Variants of an antibody Fv against IlvH

The target was the IlvH protein from Pasteurellaceae.

Target sequence: MDSSWRKSMTNELTIVAHHRPEILERILRVVRHRGFTVIKLKMNLENGKIWLDFVVEGERDICLLVHQLVKLEDIIDITTDEECECDE

Starting Fv, numbered sequentially along each chain: VH: EVQLVQSGAEVKKPGSSVKVSCKASGYTFGGPIIHWVRQAPGQGLEWIGEINLLKGETNYNQKFKDRATLTVDKSTSTAYMELSSLRSEDTAVYYCARERLPPGKGVILDIWGQGTLVTVSS VL: DIQMTQSPSSVSASVGDRVTITCKASQGISNRLAWYQQKPGKSPKLLIYAANNLGSGVPSRFSDSGSGTDFTLTISSLQPEDFATYFCQQYYSDHWTFGGGTKVEIK

Folding the sequences together gives this model.
């Protein structure tokens, strides 16, 4: 068997944030510190807010990343391709 | 399953207040914003405002900002909409709905509560 | 505020008909428009957002077109389950507004 498949998972993440000079760097720092690798990033400025579409790869539950990102003051909204349930 | 369950119908007198609840279950993160929208009988939908369930931040339709109050109980994942100084034209079904940001930069209301009829009559 | 004007207010149609509903914004909203379906006694259901992005489980007979100020929802071949009221909604501004609705009735 010549193929080996990684167990890494990809997740889509959409963020709307206030437009601040440091906000993209702060978001990327959280992503990196939580053990995720950014595969794709698209950023647009619209109506004074930034819109970020990420594809990230990692072996951890994406909800752990979301829980940390929502703590940033400048994050307005965030959506991932999974439903996050922290009570279980 | 992700659900929004609202409190029951209410009958109110003009000048009084109503407080409608909206309990989220089946999720806690990844889309914390709840919108409130109302629909008068035979009429269209009217946006009242939004609240972030985790941060408590609000944004109101200017029409309602002096009479509407959106709050949250974080421990129960329950949003509340209070409308004061009620008038007959406030008779409507009041909905809560969850915001999502699907890929492609859309903003949608993907999960709606069942609605709460508020009737204002003398 | 951005006003959304829908027309017609109602339309009578038969199963299999092509139905067209229009929505006009009072100013440019790019493609930041969504369409919702509402059946009697039920909550609204998302149909389409941001130019032909179908909501979950929405059949391909639903489509939209337009940008800027003039938008159209089309049902290519009306089915019995499509008799409902349809609303457009702009999310371009921080203050969301809805169209007045279009009721699609059986002829």
């Amino acid at each position: 068997m010549d193929s080996s498949w990684r167990k890494s998972m990809t997740n889509e993440l959409t963020i709307v944030a206030h437009h601040r000079p440091e906000i993209l760097e702060r978001i990327l720092r959280v992503v990196r510190h939580r053990g995720f690798t950014v595969i794709k990033l698209k950023m647009n400025l619209e109506n004074g807010k930034i819109w970020l579409d990420f594809v990230v790869e990692g072996e951890r539950d994406i909800c752990l990343l979301v829980h940390q990102l929502v703590k940033l003051e400048d994050i307005i909204d965030i959506t991932t391709d999974e439903e996050c349930e922290c009570d279980e | 399953e992700v659900q929004l369950v609202q409190s029951g119908a209410e009958v109110k007198k003009p000048g009084s207040s109503v407080k409608v609840s909206c309990k989220a279950s089946g999720y806690t993160f990844g889309g914390p914003i709840i919108h409130w929208v109302r629909q008068a009988p035979g009429q269209g939908l009217e946006w009242i405002g939004e609240i972030n369930l985790l941060k408590g931040e609000t944004n109101y339709n200017q029409k309602f900002k002096d009479r509407a109050t959106l709050t949250v109980d974080k421990s129960t994942s329950t949003a509340y909409m209070e409308l004061s100084s009620l008038r007959s034209e406030d008779t409507a079904v009041y909905y809560c709905a969850r915001e999502r940001l699907p890929p492609g930069k859309g903003v949608i209301l993907d999960i709606w509560g069942q609605g709460t009829l508020v009737t204002v009559s003398s | 505020d951005i006003q959304m004007t829908q027309s017609p207010s109602s339309v009578s149609a038969s199963v299999g008909d092509r139905v067209t509903i229009t929505c006009k914004a009072s100013q440019g909203i790019s493609n930041r428009l969504a369409w919702y379906q509402q059946k009697p006694g039920k909550s609204p259901k998302l149909l389409i957002y941001a130019a032909n992005n179908l909501g979950s489980g929405v059949p391909s007979r639903f489509s939209d077109s337009g940008s800027g100020t003039d938008f159209t929802l089309t049902i290519s071949s009306l089915q019995p389950e499509d008799f409902a009221t349809y609303f457009c909604q702009q999310y371009y501004s921080d203050h969301w507004t809805f169209g007045g609705g279009t009721k699609v009735e059986i002829k």

All structures and effects on binding were computed, and none was tested experimentally.

With P to I at position 102 of VH, predicted binding came out far weaker than for the starting Fv, the initial baseline. This CDR-H3 proline had only grazed target T14, and the variant could not be placed reliably. So slight a contact did not explain the loss, though the rigid ring may have shaped the loop.

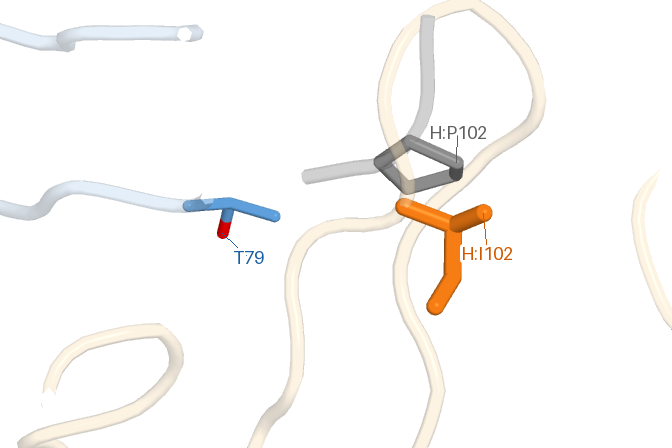
P to I at VH position 102 near target T79, with the old side chain gray, the new one orange and the target blue. In every panel, a dashed line is a polar contact in that particular model; the description keeps to bonds found in a majority of the models.

The next design, combining F to Y at position 29 and E to N at position 99 of VH, was predicted to bind about as strongly as the baseline. In CDR-H1, Y29 lay against target H67 and C86, as phenylalanine had. In CDR-H3, N99 replaced a like-charge encounter with target D77 by a hydrogen bond. This apparently favorable exchange brought the pair no net benefit, and neither change was kept.

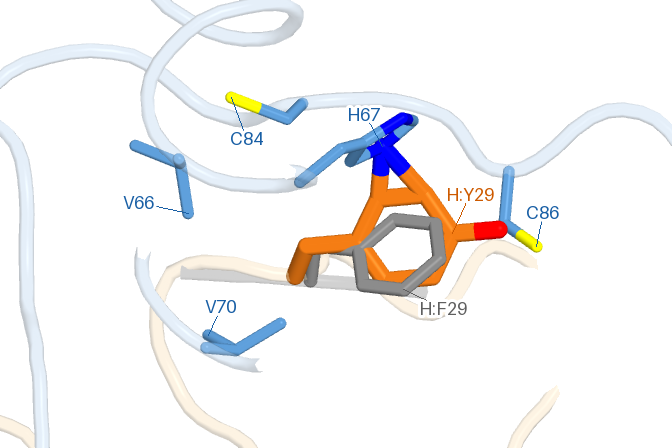
F to Y at VH position 29, with target H67 and C86.

Incorporating F to G at position 29 and L to F at position 101 of VH sharply reduced predicted affinity. L101, in CDR-H3, had nestled among target strand residues T14, V16, W51, D77, I78 and T79. No dependable pose emerged. The aromatic ring may have fitted poorly there, while glycine removed the side chain that met target H67 and C86.

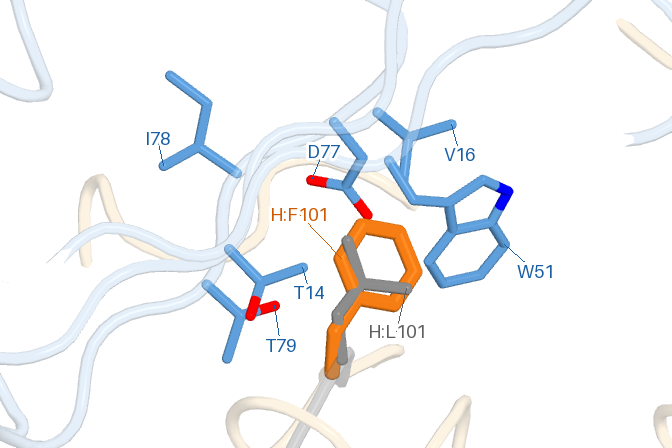
L to F at VH position 101, with target T14, V16 and W51.

The variant carrying T to V at position 28 of VH was expected to bind about as well as the baseline, and was not retained. Both residues hydrogen-bonded to target C84 from backbone to backbone, an interaction with no need for the threonine hydroxyl.

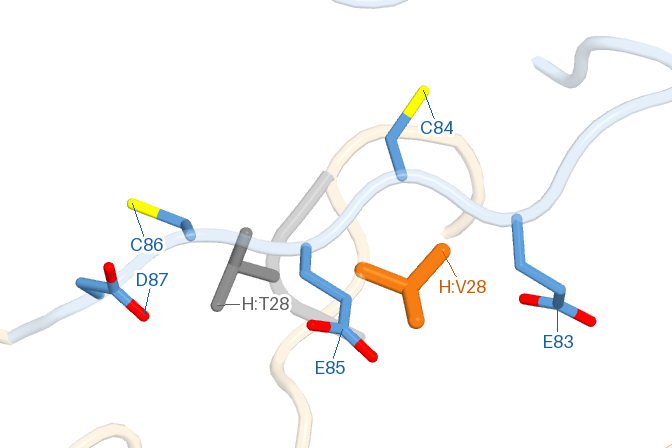
T to V at VH position 28, beside target E83 to D87.

The binder with L to P at position 101 of VH fell far short of the baseline in predicted binding, and its placement was uncertain. Besides packing, the leucine had made backbone hydrogen bonds to target T14 and T79. Proline lacks an amide hydrogen and constrains the backbone, so it plausibly disrupted both kinds of contact.

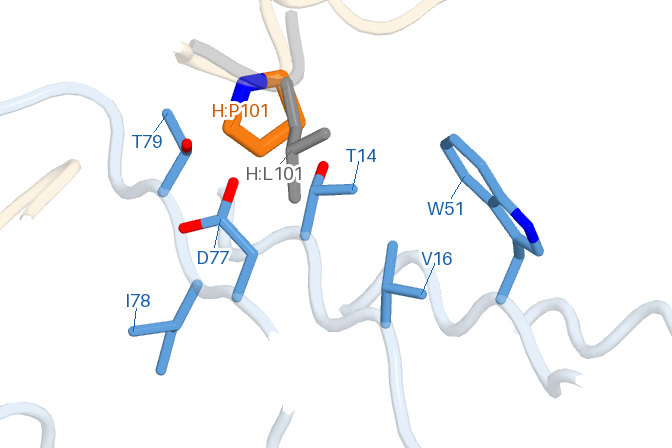
L to P at VH position 101, laid onto the baseline pose, with target T14, W51 and T79.

Much weaker binding was computed for K to H at position 55 together with R to D at position 100 of VH. K55, in CDR-H2, had hydrogen-bonded to the backbone of target L72 and I75, while R100, in CDR-H3, had rested on target T79 and bonded to the backbone of T80. The variant had no reliable pose. Both shorter side chains may have lacked the reach, but their effects could not be separated.

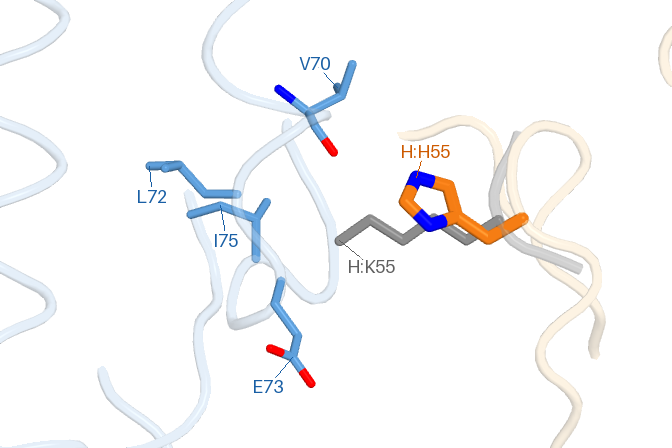
K to H at VH position 55, laid onto the baseline pose, with target L72, E73 and I75.

With Y to W at position 27 and G to L at position 30 of VH, modeled binding came out weaker than for the baseline. The original CDR-H1 residues had made only glancing contacts, Y27 with target C84 and E85, and G30 with target V66 and I78 to T80. Added bulk may have crowded the interface, although no trustworthy structure was available to confirm this.

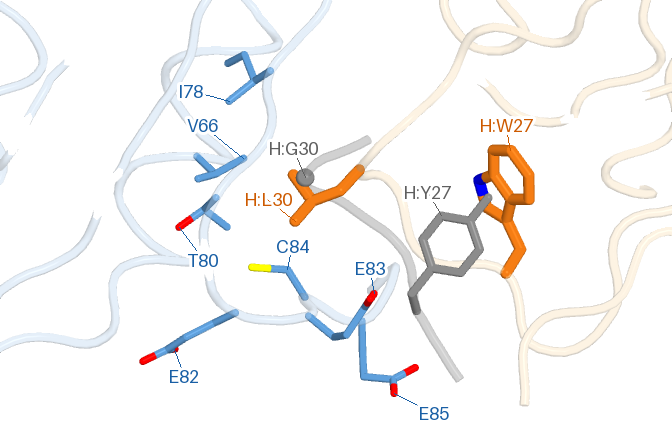
Y to W at VH position 27 and G to L at position 30, with target V66, I78, C84 and E85.

A design carrying only R to Y at position 100 of VH was predicted to bind far more weakly. It could not be positioned with confidence. A rigid, neutral ring was presumably a poor substitute for the flexible, positive side chain that had lain along target T79 and reached the T80 backbone.

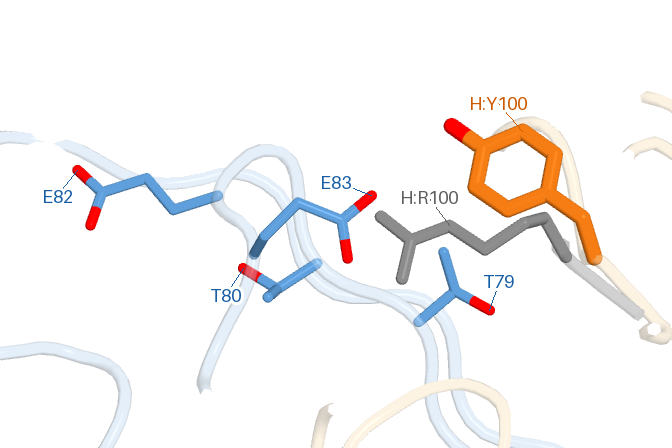
R to Y at VH position 100, with target T79, T80, E82 and E83.

Incorporating R to K at position 100 of VH left predicted affinity essentially unaltered. Lysine still packed against target T79 and exchanged the T80 hydrogen bond for a salt bridge to target E83, while VL Y92 gained contacts with target N47. The baseline stayed in place, but the comparison with tyrosine suggested that this position favored a long, positive side chain.

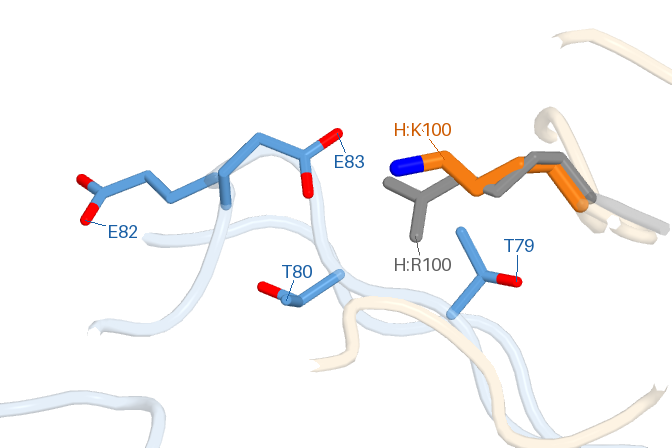
R to K at VH position 100, with target T79, T80, E82 and E83.

The variant with G to H at position 30 and L to N at position 101 of VH was expected to bind much less well, and yielded no convincing complex. Asparagine would have put a polar amide against target V16, W51 and I78, and histidine may have been too large for the space beside CDR-H1. Either could have been responsible.

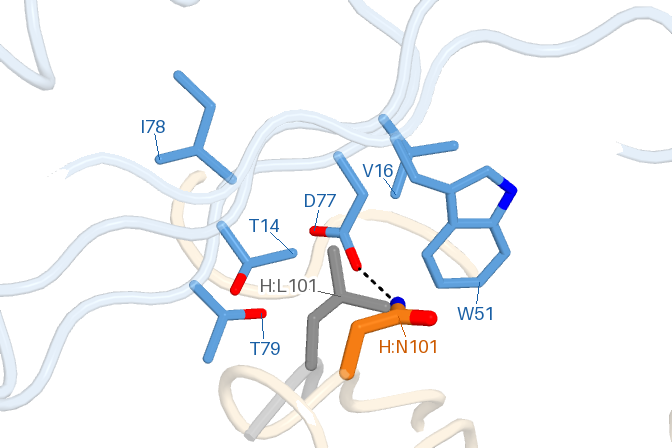
L to N at VH position 101, with target V16, W51 and I78.

The binder with E to Q at position 99 of VH was predicted to outbind the baseline and took its place. Glutamate had held a negative charge close to target D77, whereas the similarly sized, neutral glutamine formed a hydrogen bond to it. Relief of repulsion probably contributed. Asparagine had also bonded to D77 without a net gain, so either side-chain length mattered or the accompanying VH Y29 had masked a benefit.

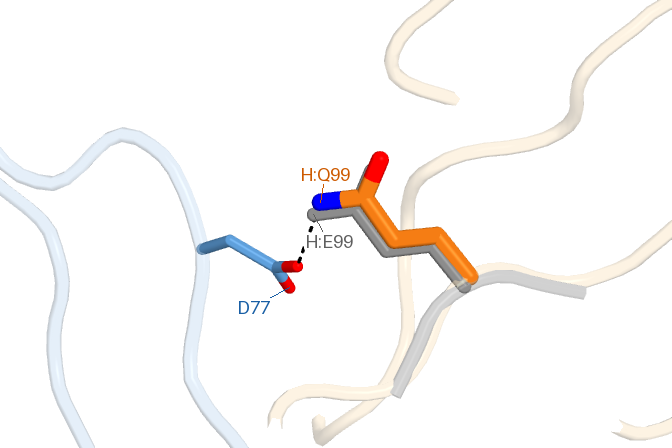
E to Q at VH position 99, with target D77.

Far weaker binding was computed for G to T at position 30 combined with Q to L at position 99 of VH, and the bound arrangement was unresolved. The leucine side chain could not hydrogen-bond to target D77, and threonine added a branch where glycine had skirted target V66, I78 and T79. Both were plausible causes.

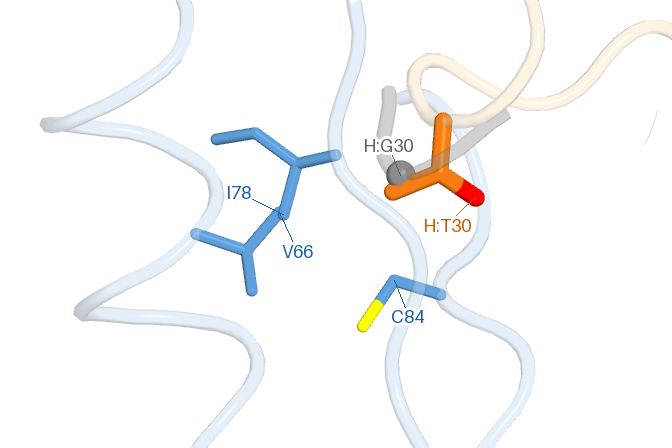
G to T at VH position 30, with target V66, I78 and C84.

With F to V at position 29 and V to I at position 107 of VH, predicted binding came out stronger, and both changes entered the baseline. V29 kept the contacts with target H67 and C86, added the helix residues V66 and V70, and formed a backbone hydrogen bond with target C84. I107, in CDR-H3, met target W51 as valine had. Elsewhere, VH G104 gained a backbone hydrogen bond to target D53, although VH L101 lost some packing and VL Y92 lost its bond to target N47. The smaller V29 may have let CDR-H1 settle closer, but neither change was tested alone.

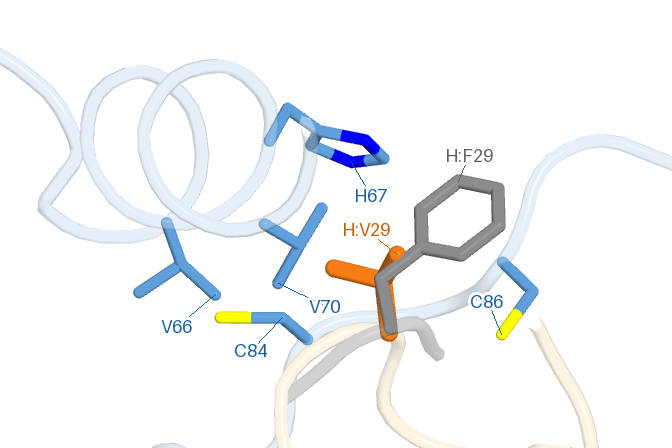
F to V at VH position 29, with target V66, H67, V70, C84 and C86.

A design pairing G to E at position 30 with I to V at position 33 of VH was predicted to bind more weakly than this baseline. E30 hydrogen-bonded to the backbone of target T80 and C84 but brought its charge close to target E83. V33, also in CDR-H1, preserved the packing against target D77, while VH G104 lost its bond to target D53. Repulsion and that loss may have outweighed the new bonds.

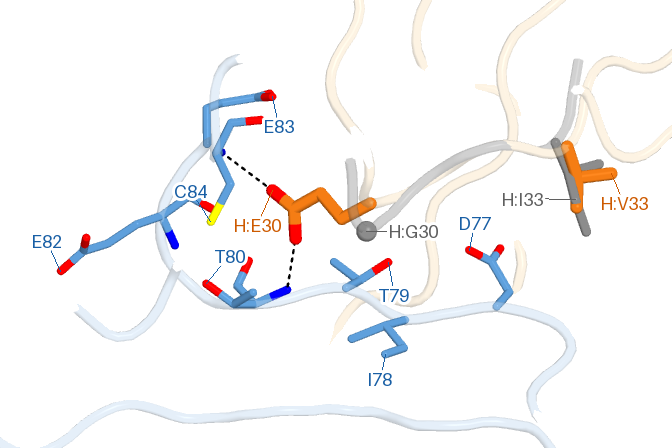
G to E at VH position 30 and I to V at position 33, with target D77, T80, E83 and C84.

Incorporating D to R at position 94 of VL reduced predicted affinity. The CDR-L3 aspartate had formed a salt bridge with target K49, whereas arginine found no stable partner. Packing of VH L54 against target V70 and of VH K105 against target N44 also disappeared. Reversing the charge beside a lysine was the likeliest cause.

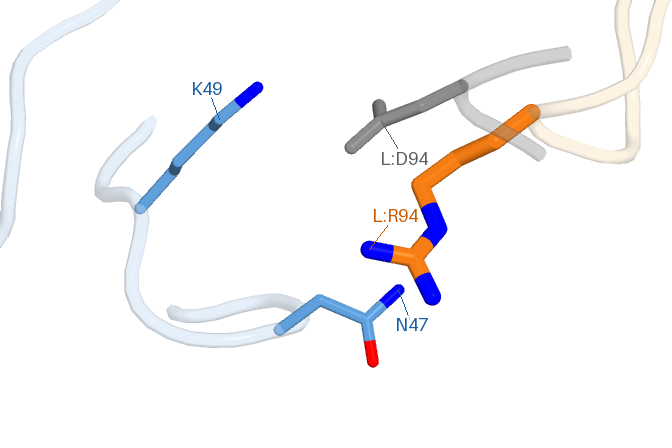
D to R at VL position 94, with target N47 and K49.

The variant with V to I at position 29 of VH was expected to bind about as well as the baseline, which kept its valine. Isoleucine touched target H67 and C86 but gave up V66, V70 and the backbone bond to C84, and VH T28 lost packing as well. The contacts did not explain why these losses cost so little.

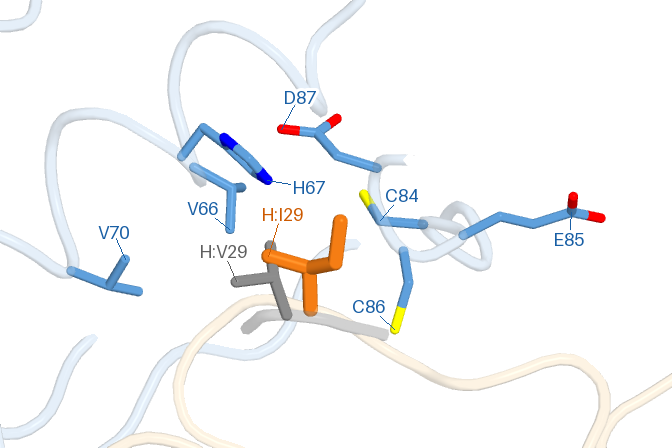
V to I at VH position 29, with target V66, H67, V70 and C86.

The binder with R to Y at position 98 and L to F at position 101 of VH greatly underperformed the baseline in predicted binding and had no well-defined pose. Tyrosine removed the CDR-H3 charge that had paired with target E83, and phenylalanine again replaced the leucine lying against target T14, V16 and W51. Their separate costs remained unknown.

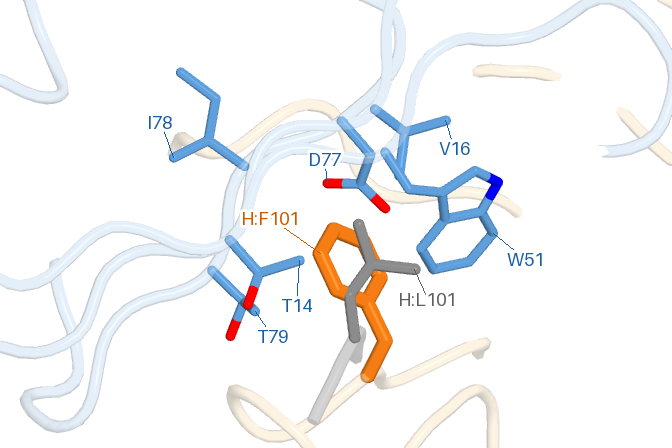
L to F at VH position 101, with target T14, V16, W51 and D77.

Tighter binding was computed for R to K at position 100 together with K to P at position 105 of VH, and both were kept. P105, in CDR-H3, packed against target E46 as well as the N44 and W51 that lysine had met. K100 only brushed target T79 and lacked the bond to T80. VH L101 gained packing against target I15, I78 and T79, while VH V29, N52 and L54 lost contacts. Because K100 alone had been neutral in an earlier background, proline was the likelier contributor, perhaps by stiffening the loop, though it was never isolated.

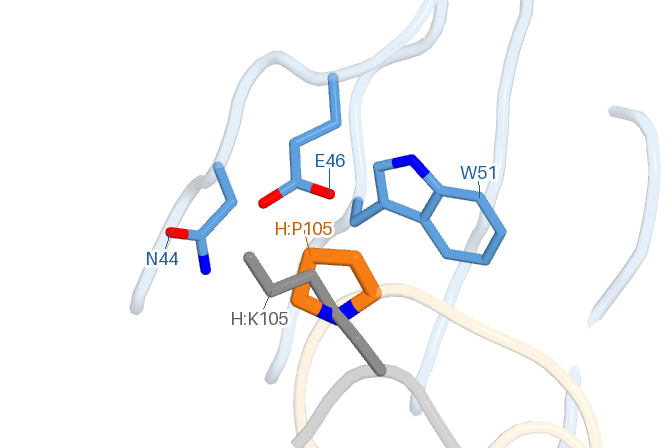
K to P at VH position 105, with target N44, E46 and W51.

This last design was the best overall, differing from the start by VH V29, Q99, K100, P105 and I107. It was predicted to bind far more strongly than the starting Fv, and its interface was modeled with moderate confidence.

Final sequence: VH: EVQLVQSGAEVKKPGSSVKVSCKASGYTVGGPIIHWVRQAPGQGLEWIGEINLLKGETNYNQKFKDRATLTVDKSTSTAYMELSSLRSEDTAVYYCARQKLPPGPGIILDIWGQGTLVTVSS VL: DIQMTQSPSSVSASVGDRVTITCKASQGISNRLAWYQQKPGKSPKLLIYAANNLGSGVPSRFSDSGSGTDFTLTISSLQPEDFATYFCQQYYSDHWTFGGGTKVEIK

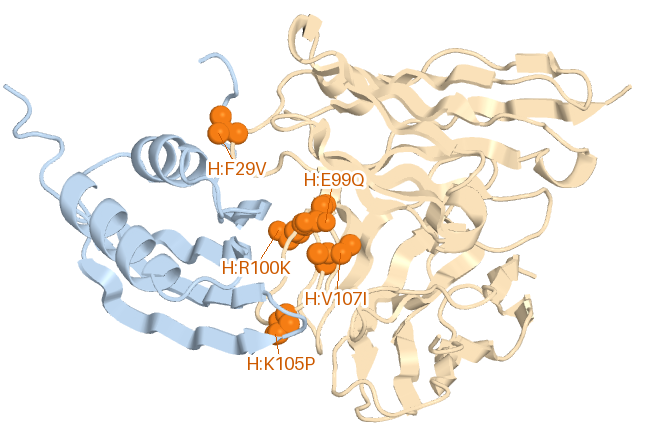
The final complex, with the target pale blue, the binder pale orange and side chains that differ from the start as orange spheres.

Taken together, the predictions favored an interface carried mainly by CDR-H3 and CDR-H1. In VH, they favored leucine at 101 against the target strands, neutral glutamine at 99 facing target D77, arginine or lysine at 100, and proline at 102. With less certainty, since the changes came in pairs, they supported valine or isoleucine at VH 29 against the target helix, and VH P105 and I107 around target W51. Paired changes likewise argued for keeping VH G30 small, VH K55 within reach of the target backbone and VH R98 opposite target E83. In VL, they preferred aspartate to arginine at 94, near target N47 and K49. They disfavored acidic side chains near target D77 or E83, an aromatic ring at VH 100, and every design that enlarged VH G30 or replaced VH L101.